A lysine projects from a helix of the target, a DUF1566 domain-containing protein from Pseudoalteromonas, offering a partner both a charged tip and a long aliphatic stem. A valine, a leucine and glutamines lie near it, and loops rich in small and acidic residues border the site.

The target sequence is: MNKLTLFAISAALSGTMMQVQAQCAPSSVVRFAAADGNVVHDYQHRLMWVSCALDPATLDCAEQQQRRLSMSGVEALKAAQQVNFGGYSDWRLPNIKELAALLGEPCVRARAEVVFSLPKALRRVWSATTAESGSDAGLLVLSPATSEIQAWSADYAGAGTLLVRDMDNQK

The binder is a nanobody that starts as: QVQLQESGGGLVQAGGSLRLSCAASGSDFTTAFMGWYRQAPGKQREFVAISYLGNNFYAGSVKGRFTISRDNAKNTVYLQMNSLEPEDTAVYYCNVFVNSRDYWGQGTQVTVSA

Both chains are numbered sequentially, not by an antibody scheme. All structures and effects described here are computed, and none has been confirmed by experiment. Each step edits the running best, initially the starting design.

The first step changes binder Phe33 to Gln in CDR1 and Asp102 to Tyr in CDR3. Neither old residue has assignable contacts, because the starting design has no reliable placement on the target. The pair ranks worse. The variant is also unplaced, so contacts cannot explain the loss.

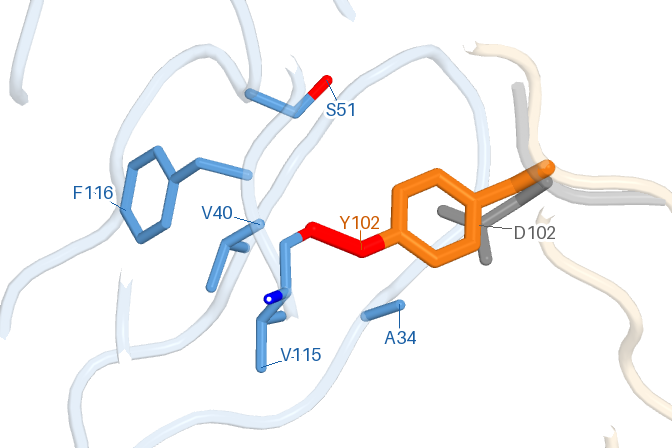
Asp102 to Tyr near target Val40, Val115 and Phe116, with the old binder laid onto the new pose (old side chain gray, new orange, target blue). Only one of the repeated predictions is pictured each time, with dashes for its possible hydrogen bonds; the text counts only contacts that most of the models share.

Next comes Ala59 to Asn in CDR2, again with no known partner. Predicted affinity falls, for reasons the still uncertain complex does not reveal.

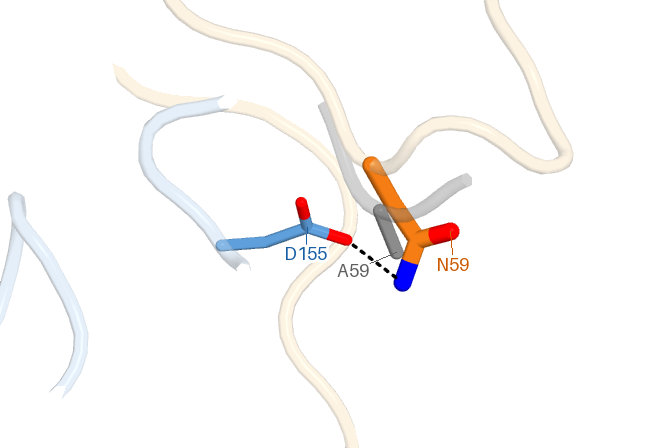
Ala59 to Asn beside target Asp155.

The third step makes Leu53 to Asn and Asn56 to Met, both CDR2 residues without defined contacts. The ranking is essentially unchanged. No dependable pose emerges, and the edits may be neutral or may offset each other.

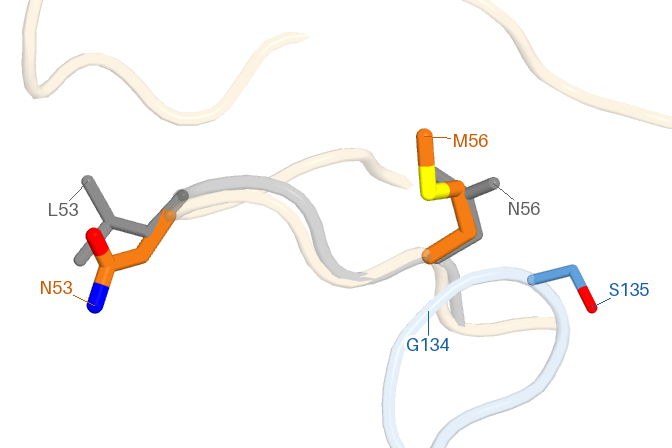
Leu53 to Asn and Asn56 to Met, with target Gly134 and Ser135.

In the same unplaced loop, Asn55 to Gln accompanies Phe57 to Leu. The predicted effect is negative. The binding mode stays unresolved, and the starting design remains the running best.

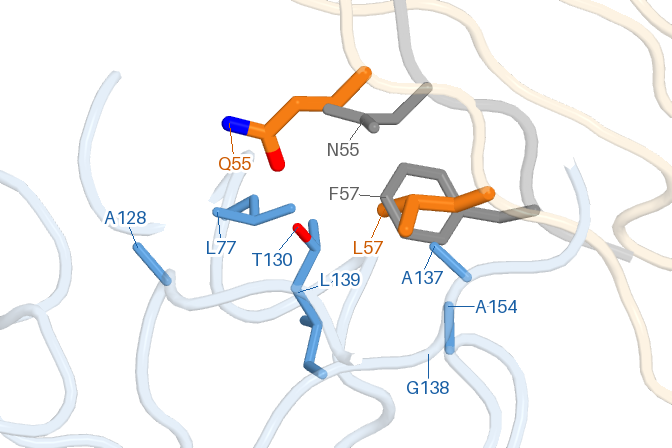
Asn55 to Gln and Phe57 to Leu among target Leu77, Thr130, Ala137 and Leu139.

The fifth step joins Thr31 to Asn in CDR1 with Asn56 to Ile in CDR2, neither old residue having an identifiable partner. Predicted affinity rises, and both edits are kept. The nanobody now adopts a clear pose, in which Ile56 rests against target Ser135 and forms main-chain hydrogen bonds with the backbone of Gly134 and Ala137. A β-branched residue may favor the extended shape such pairing needs. Asn31 makes no consistent contact, which points to Ile56, although neither edit is tested alone.

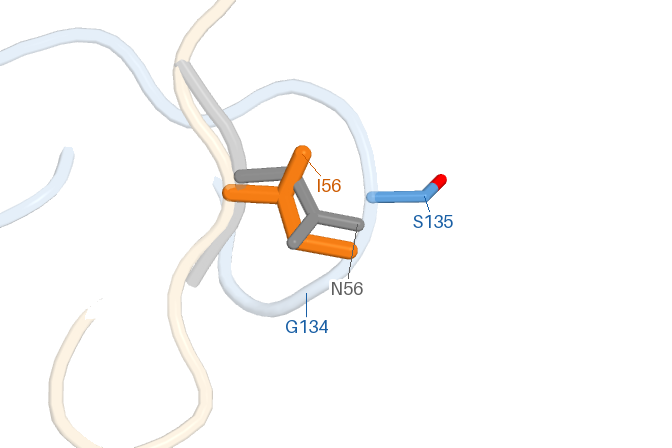
Asn56 to Ile beside target Gly134 and Ser135.

Asn55 to Gly and Ile56 to Val follow, altering a residue that lies against target Thr130 and the one paired with the target loop. The variant ranks far worse. Its pose is no longer defined. Glycine may loosen CDR2, or valine may be too small; since valine is also β-branched, branching alone does not secure the pose.

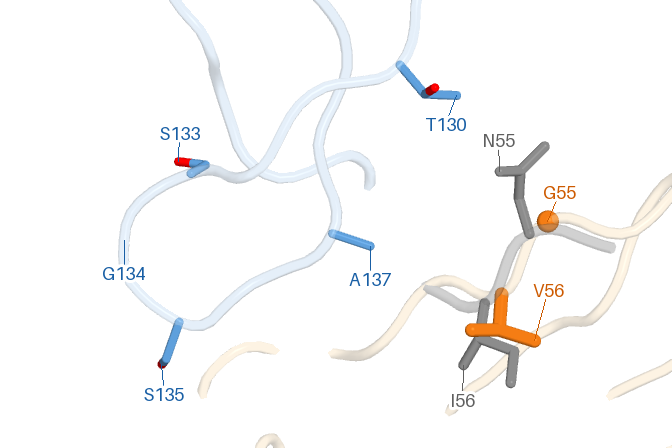
Asn55 to Gly and Ile56 to Val near target Thr130, Gly134, Ser135 and Ala137.

Phe33 to Glu replaces a CDR1 ring that leans on target Leu77 and Lys78. Predicted affinity falls sharply. No reliable placement survives. Although glutamate could in principle pair with the lysine, this spot probably needs nonpolar cover for the leucine and the lysine's stem.

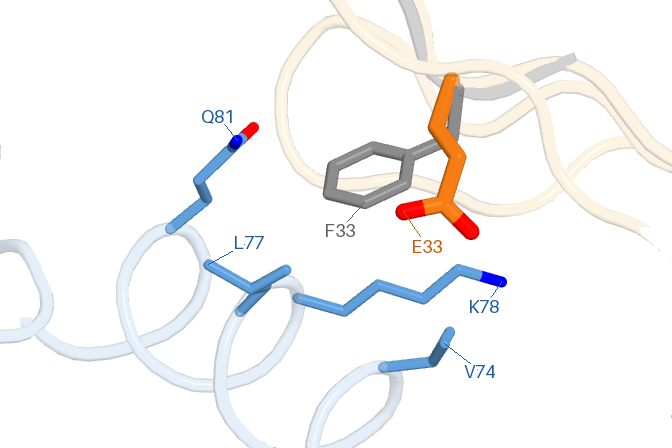
Phe33 to Glu, overlaid on the earlier pose, with target Val74, Leu77, Lys78 and Gln81.

The eighth step combines Gly54 to Ser in CDR2 with Phe97 to Glu in CDR3. The glycine only grazes target Gly134, while the ring lies across Lys78, Gln81 and Gln82. Together the edits are predicted to impair binding. The pose becomes uncertain, plausibly through loss of the ring, though serine may contribute.

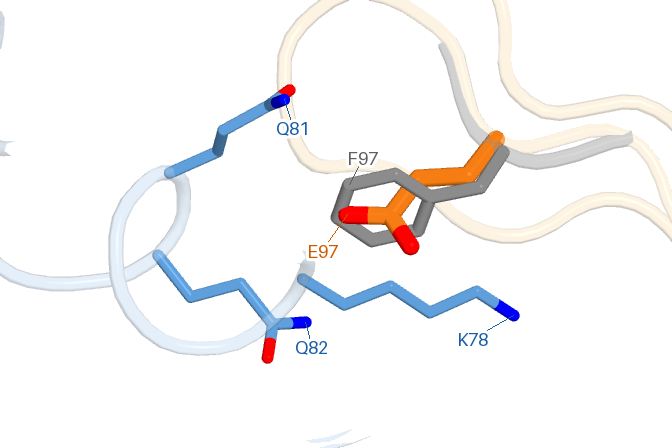
Phe97 to Glu, overlaid on the earlier pose, with target Lys78, Gln81 and Gln82.

Phe57 to Val shortens a CDR2 side chain seated among target Val74, Leu77, Ala137, Leu139 and Ala154. The predicted effect is strongly negative. The complex loses its defined arrangement, suggesting that valine, though hydrophobic, cannot span this broad nonpolar patch.

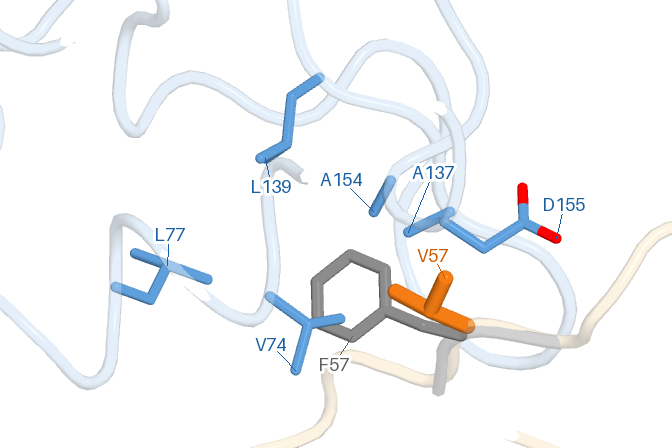
Phe57 to Val, overlaid on the earlier pose, with target Val74, Leu77, Ala137, Leu139 and Ala154.

Phe97 to Asn alters only the ring covering target Lys78, Gln81 and Gln82. The design ranks far worse. As with glutamate here, it cannot be placed with confidence. These long polar target residues seem to prefer a broad face against their stems to a smaller polar partner.

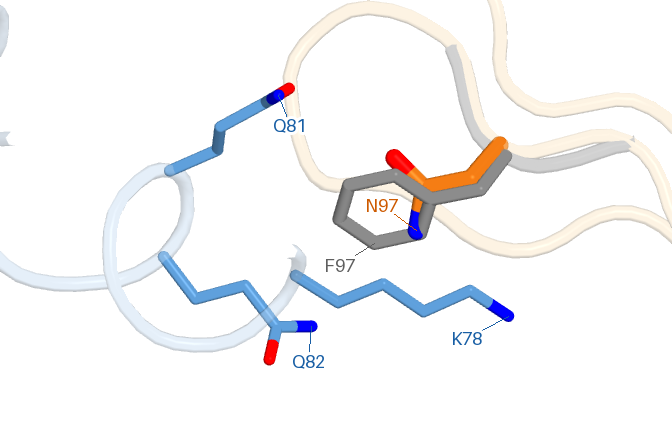
Phe97 to Asn, overlaid on the earlier pose, with target Lys78, Gln81 and Gln82.

The eleventh step makes Asn55 to His, next to target Thr130, and Phe57 to Arg, in the nonpolar patch around Leu77 and Leu139. Predicted affinity falls steeply. No trustworthy contacts remain. Burying a charge among aliphatic groups is a likely cause, but histidine's share cannot be separated.

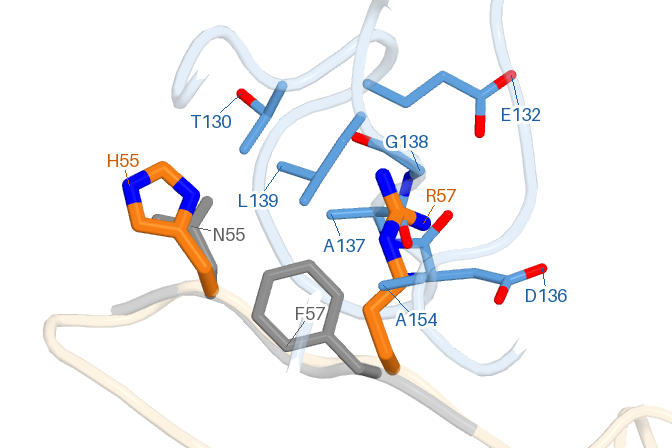
Asn55 to His and Phe57 to Arg, overlaid on the earlier pose, with target Thr130, Ala137, Leu139 and Ala154.

Ser100 to Lys changes a CDR3 residue that hydrogen-bonds to the backbone of target Gln81. The edit is predicted to improve binding greatly and enters the running best. Lys100 retains that bond and adds one from its own backbone to target Gln82. No salt bridge appears, so the gain may reflect better seating of CDR3 against the helix.

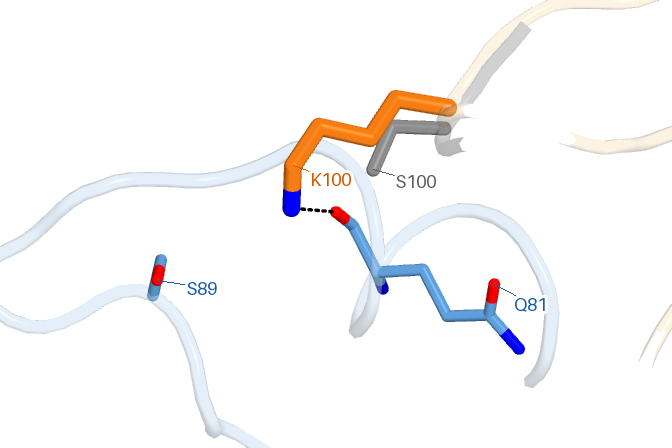
Ser100 to Lys with target Gln81 and Ser89.

Ile56 to Arg is then paired with Ala59 to Trp. The isoleucine runs along target Gly134, Ser135 and Ala137, and the alanine just brushes Asp155. This combination ranks far worse. The pose is lost, perhaps because one or both bulky residues disturb the backbone pairing of CDR2.

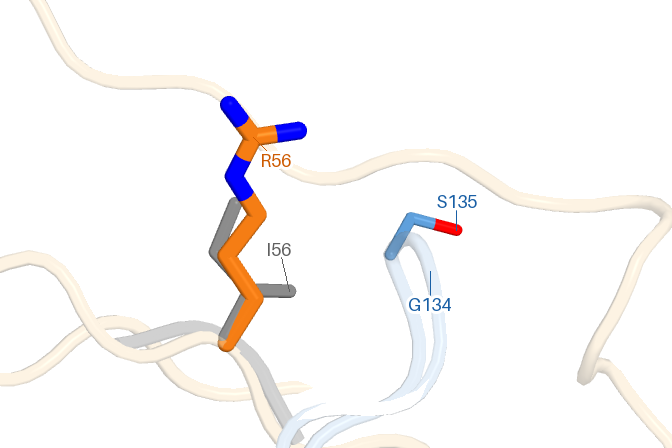
Ile56 to Arg beside target Gly134 and Ser135.

Phe29 to Leu concerns a CDR1 residue with no persistent target contact. The predicted effect is negative. Leucine makes none either, so the interface offers no explanation; the ring may support the loop's own shape.

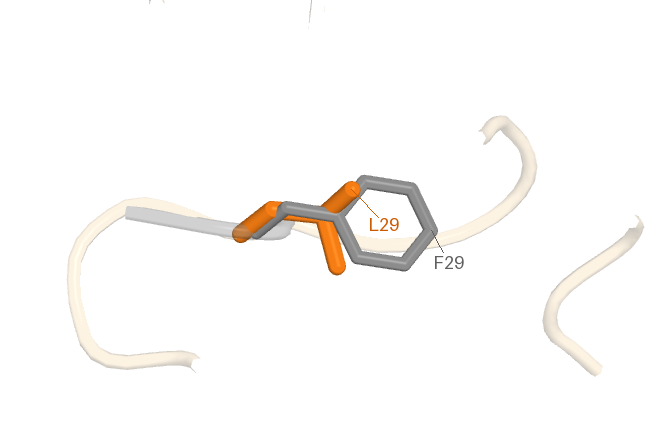
Phe29 to Leu, with no target residue near enough to draw.

Leu53 to Arg concerns a CDR2 residue that likewise lacks a regular partner. Predicted affinity rises, and the edit is carried forward. Arginine gains no lasting contact, leaving the result unexplained, though a charged residue may suit this position if it faces solvent.

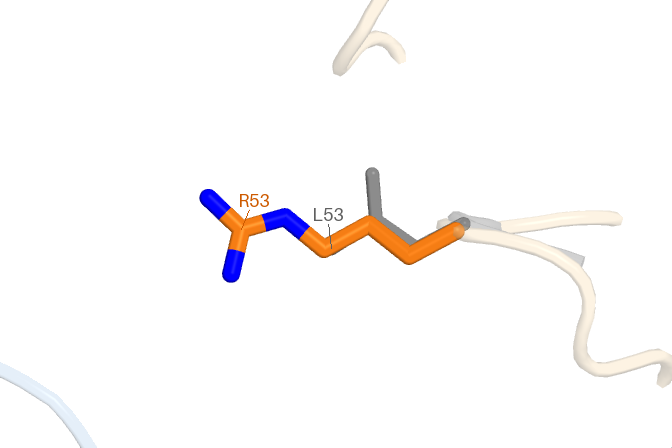
Leu53 to Arg, with no target residue in drawing range.

Ile50 to Leu moves the branch point of a CDR2 side chain that presses on target Val74. The variant ranks worse. Leucine scarcely reaches Val74, which suggests that shape matters here even when size and polarity are conserved.

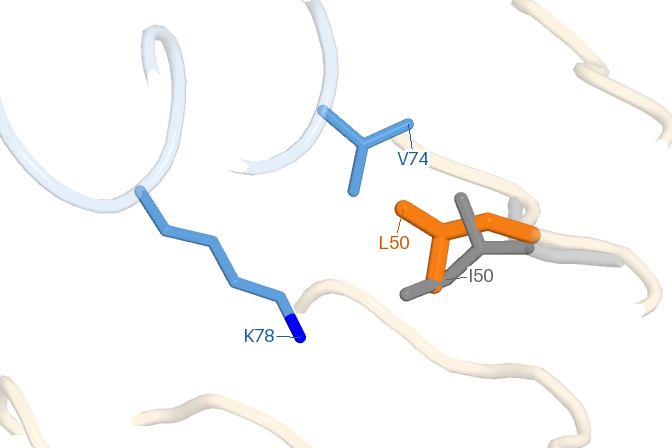
Ile50 to Leu with target Val74 and Lys78.

The overall best design carries Thr31 to Asn, Leu53 to Arg, Asn56 to Ile and Ser100 to Lys. It ranks far better than the start and has a confidently predicted interface.

Its sequence is: QVQLQESGGGLVQAGGSLRLSCAASGSDFTNAFMGWYRQAPGKQREFVAISYRGNIFYAGSVKGRFTISRDNAKNTVYLQMNSLEPEDTAVYYCNVFVNKRDYWGQGTQVTVSA

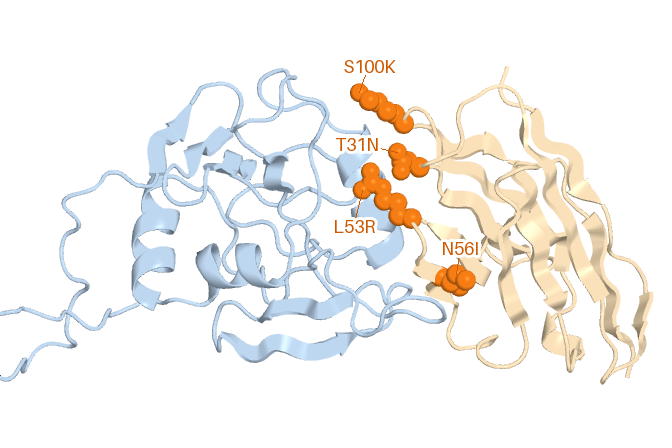
The whole final complex, with the target pale blue, the binder pale orange and side chains that differ from the start as orange spheres.

The predictions favor a binder that engages both the stem and the tip of target Lys78. Binder Phe33 and Phe97 lay aromatic faces against it, Tyr37 and Asn95 hydrogen-bond to it, and Asp102 supplies a salt bridge. Farther along the helix, binder Tyr52 bonds to target Gln81, and lysine is preferred to serine at binder position 100, whose backbone bonds to Gln82.

The target's nonpolar patch favors a large ring at binder position 57 and isoleucine at 50, with framework Phe47 also covering Val74. The target loop from Gly134 to Ala137 is recognized through backbone pairing, with isoleucine at binder position 56 in the best-ranked designs, while framework Lys63 forms a salt bridge with target Asp136. Away from direct contact, the predictions prefer binder Phe29 and Arg53. They argue against small, polar or charged replacements for the rings at 33, 57 and 97 and, less certainly because those edits came in pairs, against added flexibility or bulk around Ile56.